User: The target is a C-type lectin domain from a catfish (Siluriformes) protein, and the binder is a nanobody.

Target: MSRNWVLVKEKKTWEEAQEYCRMNYNVLASQTSAMQELAKIEAGQSETVSVWLGLRFLDGKWFWLNKESPNSSVSLPPCPAQNYHCGARNIYTQAWENRHCNEKLNFICY

Starting nanobody: QVQLVESGGGLVQPGGSLRLSCAASGFTGEIVAMAWFRQAPGKEREGVSWLKIRDGSTTYVDSVKDRFTISRHNANNTVYLQMNMLKPEDTAIYYCAAFEREKSRDYIVYKLYWGQGTQVTVSS

This is the structural model for those sequences.
């Protein structure tokens, strides 16, 4: 079976990106080990250094929008500042980042 | 129709060797990487080795480093995994994977394809 990830080279806020993915595909992507390796191989294809993923802080925890808990490799602050509840991946360093949700980044739909 | 066909699995004693093959065909986009993954009973599928097609560079998970070698036959879509000094913990179904890219101006579609898998069993 194949899985499809779509890097969208438009810059959108997290909420705009999620709505775009919801309307045109399914959801902002969650990270798998396969996608992590693809991101390393394809670093430089996005116009932004970091890309939005479907990672959000809700109810005291970080969650993937597909309702999966993040694995232990997702290192993000346990008490992110207001408006910094949105998760991104730096495609060059592979770091997890909590960023201001109104920042406009490229994003990955699934 | 995209196809990945693995072969070369089997039963082998600890310390033995196996060579897995994966023949890939039917792609319409660019293959940017090929990889081997494995899944042991009760565990999640994990990456083992990756081959980046553009430059031929390879990477390995630490547990197989210096024992496994991923390679590609010149100019085609067949990849191999040479597995040496096999251990019982290498027992798993091994899957070939291919990462296909289709680019357009405004977005890039990545597709991950899997083979059906080939069983490797290392036991005394």
């Amino acid at each position: 079976m194949s899985r499809n990830w779509v890097l969208v080279k438009e810059k959108k806020t997290w909420e705009e990106a999620q709505e775009y993915c919801r309307m045109n595909y399914n959801v902002l992507a969650s990270q798998t080990s396969a996608m992590q390796e693809l991101a390393k191989i394809e670093a430089g294809q996005s116009e932004t250094v970091s890309v939005w993923l479907g990672l959000r802080f809700l109810d005291g925890k970080w969650f993937w929008l597909n309702k999966e808990s993040p694995n232990s490799s997702v290192s993000l602050p346990p008490c992110p500042a207001q408006n910094y509840h949105c998760g991104a991946r730096n495609i060059y360093t592979q770091a997890w980042e909590n960023r201001h949700c109104n920042e406009k980044l490229n994003f990955i739909c699934y | 129709q995209v196809q990945l066909v693995e072969s070369g699995g089997g039963l082998v004693q600890p310390g033995g060797s196996l060579r897995l093959s994966c023949a890939a065909s039917g792609f319409t986009g660019e293959i940017v990487a090929m990889a081997w993954f494995r899944q042991a009973p009760g565990k999640e599928r994990e990456g083992v080795s990756w081959l980046k097609i553009r430059d031929g560079s390879t990477t390995y998970v630490d547990s197989v480093k210096d024992r496994f070698t991923i390679s590609r036959h010149n100019a085609n879509n067949t990849v191999y995994l040479q597995m040496n000094m096999l251990k019982p913990e290498d027992t798993a179904i091994y899957y070939c994977a291919a990462f296909e890219r289709e680019k357009s101006r405004d977005y890039i579609v990545y597709k991950l394809y899997w083979g059906q898998g080939t069983q490797v069993t290392v036991s005394s």

Where is the site?

Expert: It spans the target's N-terminal strand around W5–V8 and a helical face bearing A34, E37, L38, I41, E42 and Q45. The nanobody's CDR3 runs along the strand, making backbone hydrogen bonds. Numbering is sequential along each chain, not by an antibody scheme. All structures and binding effects here are computed, not measured.

User: Does Y107V/K111R make a better or worse binder?

Expert: A better one, by prediction, so it becomes the incumbent. In CDR3, Y107 touches only target V6, while valine reaches V6 and V8, plausibly fitting that nonpolar patch more closely. R111 keeps lysine's contact with target N4. Neither substitution is isolated.

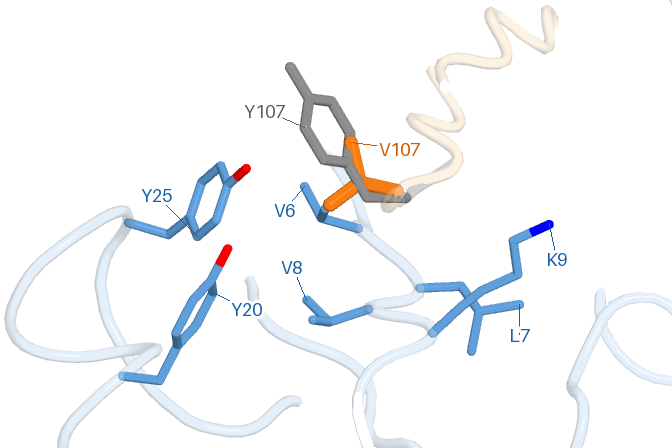
Y107V near target V6 and V8, with the old side chain gray, the new one orange and target residues blue. In every panel, a dashed line is a polar contact in that particular model; some don't hold up in repeat predictions, and the text doesn't count them.

User: Could I31V/W50P cost some grip?

Expert: No, the predicted grip tightens, and both substitutions carry forward. CDR1 position 31 makes no lasting contact either way. In CDR2, W50 touches target E37, while proline touches E37 and I41. Framework F37 also gains target S33 and E37, so shedding bulk may let the helix sit closer.

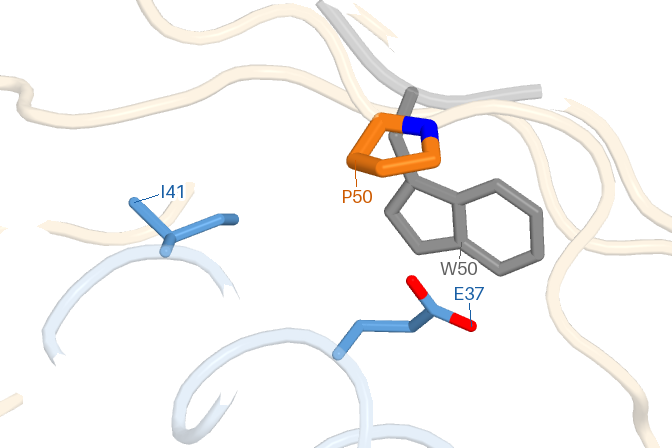
W50P with target E37 and I41.

User: Is V32H/D106G worse at binding than the incumbent?

Expert: No, they are predicted to be comparable, and the incumbent stays. In CDR1, H32 adds a hydrogen bond to valine's contact with target E42. In CDR3, G106 keeps the backbone bond to target K9 and removes an acid near E10. Losses elsewhere, including binder R101's packing against target E42, may offset this.

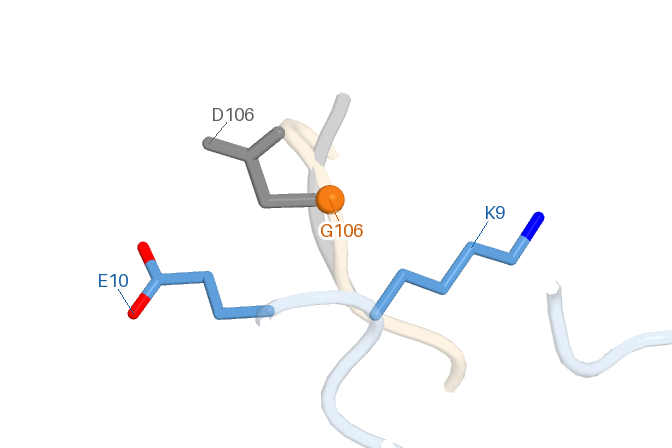
D106G with target K9 and E10.

User: With D106S/Y110D, is the complex more or less stable?

Expert: Far less stable, in the model. CDR3's Y110 lies against target W5, L38 and E42 and hydrogen-bonds to E42. Of those side-chain contacts, aspartate keeps only L38, and it puts negative charge beside E42. S106 retains the backbone bond to target K9, so position 110 is the likelier cause.

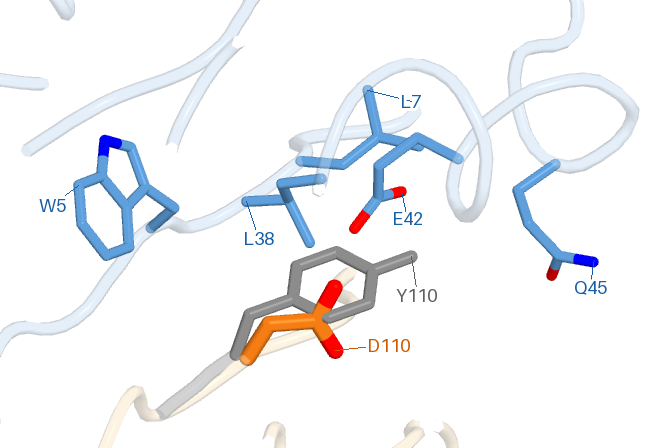
Y110D among target W5, L38 and E42.

User: Would A33Y/L112E mature affinity?

Expert: No, predicted affinity erodes. In CDR1, Y33 extends alanine's contact with target I41 to E37 and L38. In CDR3, E112 keeps leucine's contact with target W5 and adds R3. However, framework F37 and R45 lose target S33, perhaps because the bulky tyrosine displaces the helix.

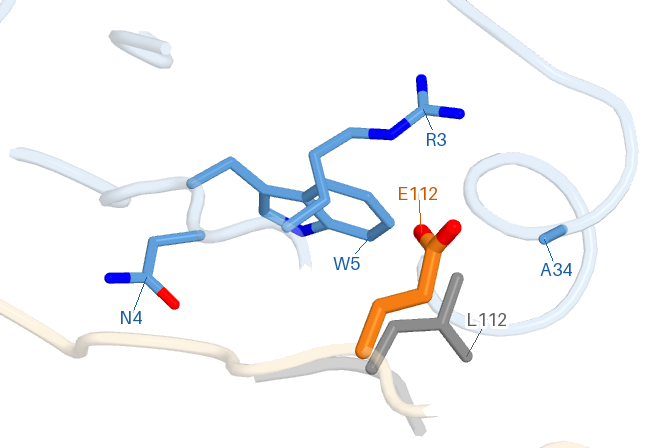
L112E near target R3 and W5.

User: Is the binder better or worse with D106S/I108G?

Expert: Far worse, by prediction, with no reliable bound arrangement. CDR3's I108 bonds to target L7 through its backbone and nestles against L7, K9 and Q45. Glycine removes that side chain and adds flexibility, which probably matters more than replacing D106.

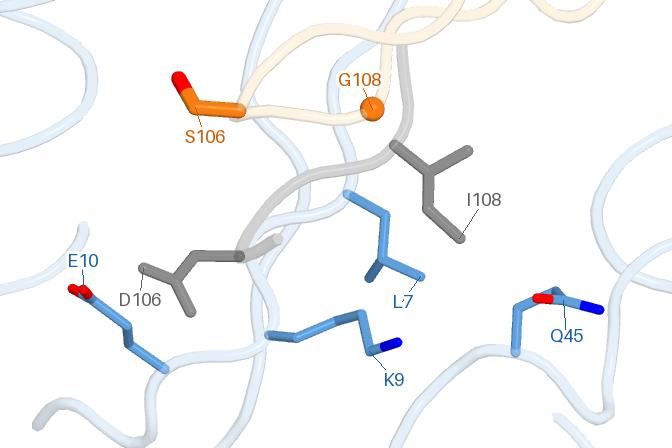
I108G and D106S laid onto the earlier pose, near target L7, K9, E10 and Q45.

User: Could I108K/L112M loosen the grip?

Expert: Yes, the predicted grip loosens greatly, and the model cannot place this mutant with confidence. Lysine puts a charge where isoleucine meets nonpolar target L7. That looks more disruptive than methionine replacing leucine beside target W5, though no new contacts are available to confirm it.

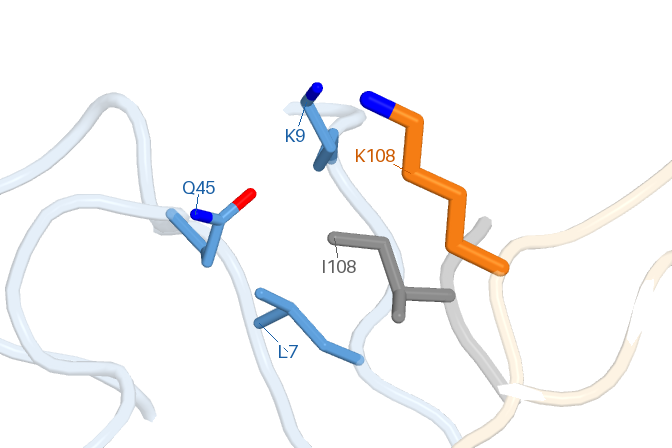
I108K laid onto the earlier pose, near target L7, K9 and Q45.

User: Does D106S/V109I/Y110D bind worse than the incumbent?

Expert: Yes, far worse in the prediction. CDR3's I109 touches target V6 just as valine does, and S106 keeps its backbone bond. D110 retains only the backbone bond to target W5, losing all of tyrosine's packing and the bond to E42.

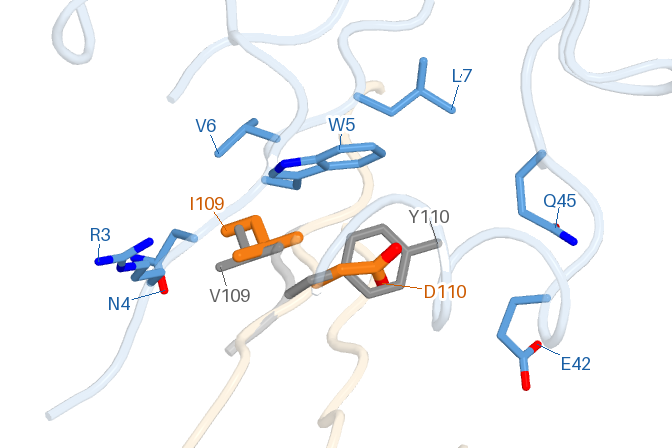
Y110D and V109I near target W5, V6 and E42.

User: How stable is the complex with K103L/D106G/I108V?

Expert: About as stable as before, by prediction, so the incumbent stands. In CDR3, L103 gives up lysine's hydrogen bond to target Q45. V108 loses target K9 but still meets L7 and Q45, and G106 removes the acid near E10. Gains and losses may cancel.

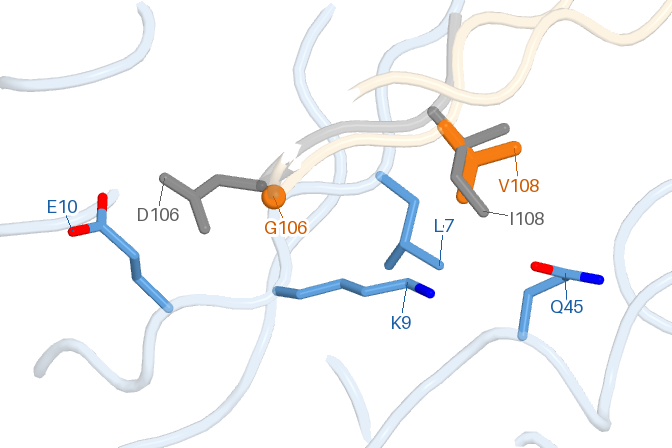
I108V and D106G near target L7, K9, E10 and Q45.

User: Is V32T/R54S/E102D an affinity-maturing change?

Expert: Yes, predicted affinity rises, and this mutant is the new incumbent. Threonine keeps valine's shape and contact with target E42 while adding a hydrogen bond to it. CDR3's F99 also gains target W5. Positions 54 in CDR2 and 102 in CDR3 make no consistent contact before or after, but indirect effects remain possible.

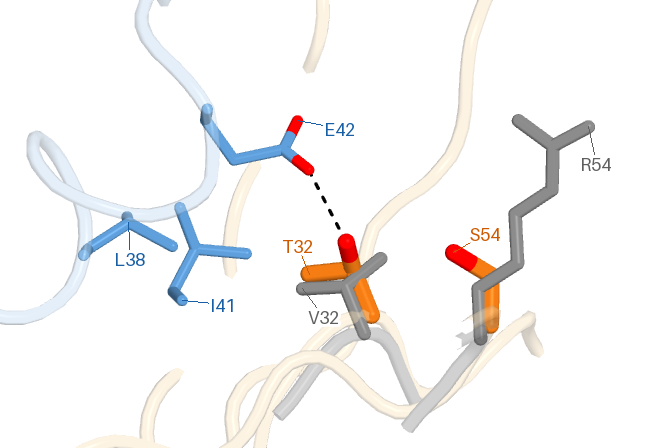
V32T and R54S, with target L38, I41 and E42.

User: Does A33E/L112E give a better or worse binder?

Expert: A worse one, the model says. E33 still touches target I41 but brings an acid near E37, where repulsion is likely. E112 touches target R3 and hydrogen-bonds to W5, yet loses leucine's packing with N4 and W5 and its backbone bond to N4.

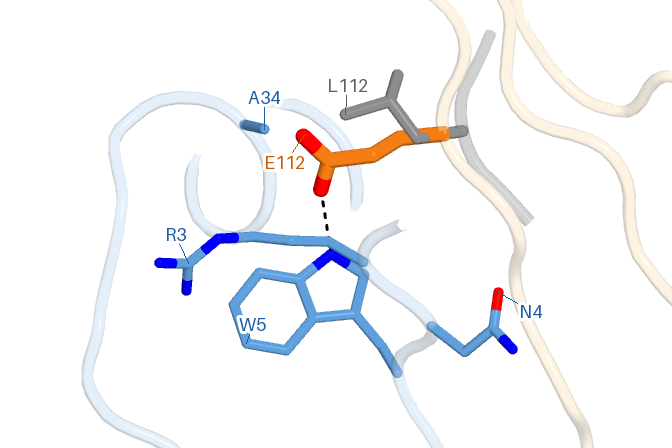
L112E near target R3, N4 and W5.

User: Could T32S/Y110E/L112F cost grip?

Expert: Yes, a great deal of predicted grip. S32 only grazes target E42, and E110 replaces tyrosine's hydrogen bond to E42 with a like charge. F112 keeps target W5 and trades N4 for R3 and A34, while binder V107 loses target V6 and V8. Both halves of the site suffer.

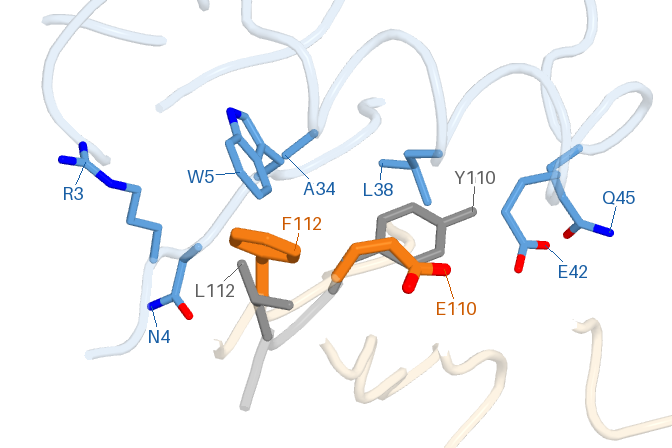
Y110E and L112F near target W5, A34, L38 and E42.

User: Is V109Q/L112W a weaker binder than the incumbent?

Expert: Yes, it is predicted to be weaker. Q109 still touches target V6, though with a polar side chain. W112 reaches target R3, W5 and A34 but loses the backbone bond to N4, and binder F99 loses target W5. The large ring may crowd this corner.

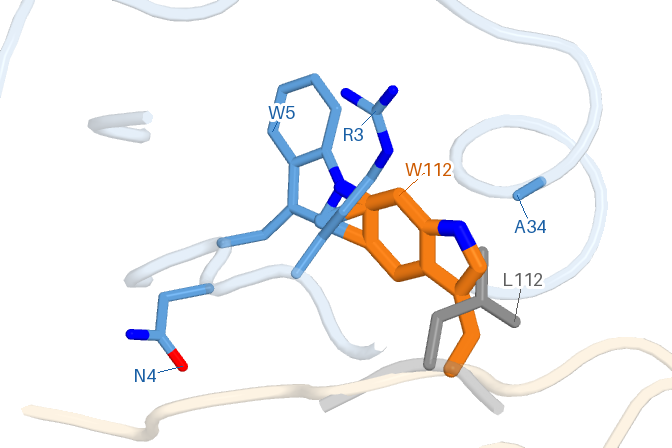
L112W among target R3, N4, W5 and A34.

User: Would K103S/Y110I make the complex more or less stable?

Expert: Far less stable, as computed. S103 drops the hydrogen bond to target Q45. I110 still touches target L38 and E42 but loses the hydrogen bond to E42 and the backbone bond to N4. Since an earlier mutant tolerates losing K103, this suggests nonpolar bulk alone cannot replace tyrosine.

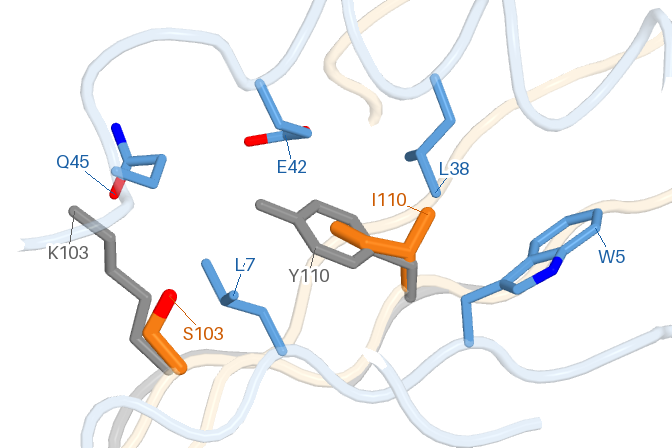
Y110I and K103S near target L38, E42 and Q45.

User: Does T32N/R101I/Y110N mature affinity?

Expert: No, predicted affinity falls sharply. All three original residues engage target E42: T32 and Y110 by hydrogen bonds, CDR3's R101 by a salt bridge. Now N32 merely brushes it, I101 has no lasting contact, and N110 holds only target W5, leaving the acid without these partners.

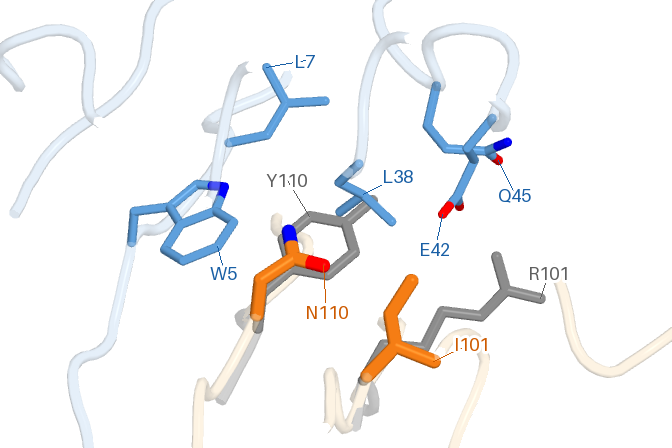
Y110N and R101I near target W5, L38 and E42.

User: Is I108V/R111K better or worse?

Expert: Worse, by prediction. V108 keeps target L7 but loses Q45, as does binder K103. K111 touches target N4 instead of arginine's S2 and R3, and binder Y110 and L112 lose their backbone bonds to N4. Valine is tolerated in an earlier mutant, so it cannot clearly take the blame.

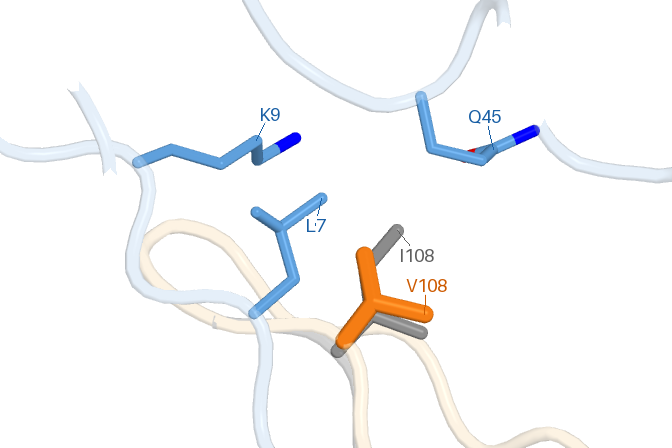
I108V near target L7, K9 and Q45.

User: Could P50E/F99Y/L112H weaken the grip?

Expert: Yes, the predicted grip is far looser, and the nanobody shifts. E50 leaves target E37 and I41 for a salt bridge with K40. Y99 also moves to K40, abandoning target W5, A34 and L38. H112 trades target N4 and W5 for bonds to R3 and E37, and binder T32 loses target E42. The new polar contacts apparently cannot replace the lost packing.

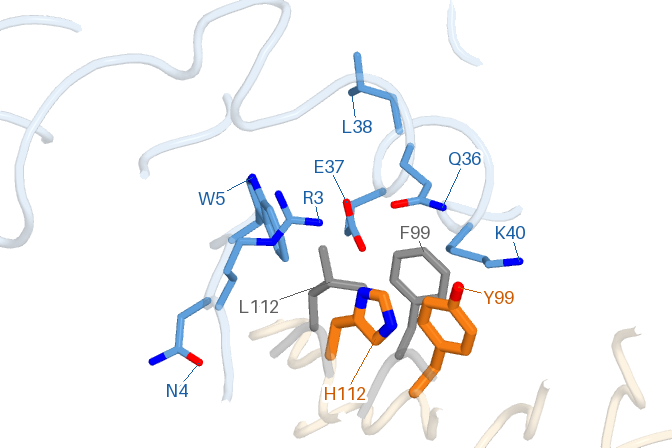
L112H and F99Y near target R3, W5, E37, L38 and K40.

User: Which design is best overall, and what does this target want?

Expert: The best carries I31V/V32T/W50P/R54S/E102D/Y107V/K111R. It is predicted to bind far better than the start, with a confidently modelled interface.

Final nanobody: QVQLVESGGGLVQPGGSLRLSCAASGFTGEVTAMAWFRQAPGKEREGVSPLKISDGSTTYVDSVKDRFTISRHNANNTVYLQMNMLKPEDTAIYYCAAFERDKSRDVIVYRLYWGQGTQVTVSS

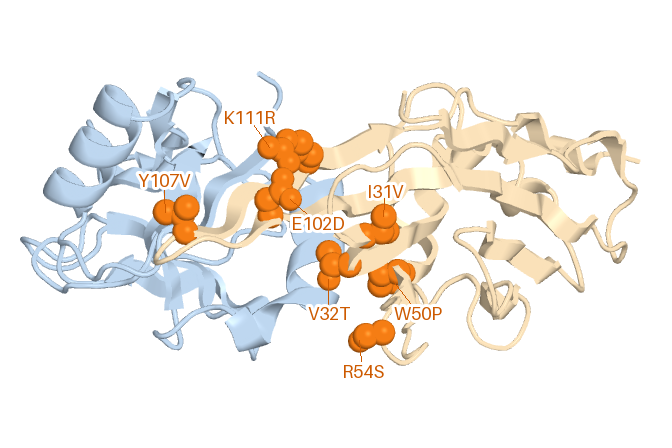
The final complex, with the target pale blue, the binder pale orange and side chains differing from the start as orange spheres.

The predictions favor a CDR3 paired by its backbone with the target strand, with valine at 107 against target V6 and V8, a branched nonpolar residue at 108 against L7, and leucine at 112 beside W5. Tyrosine at 110 appears central, combining packing with a hydrogen bond to target E42, which T32 and R101 also engage. Against the helix, they favor compact A33 and P50 at target I41, and F99 across target W5, A34 and L38.

They argue against replacing Y110, using glycine or lysine at 108, putting charge or large rings at 33 or 112, and adding acids near target E37 or E42. Because every mutant combines substitutions, these preferences are inferences.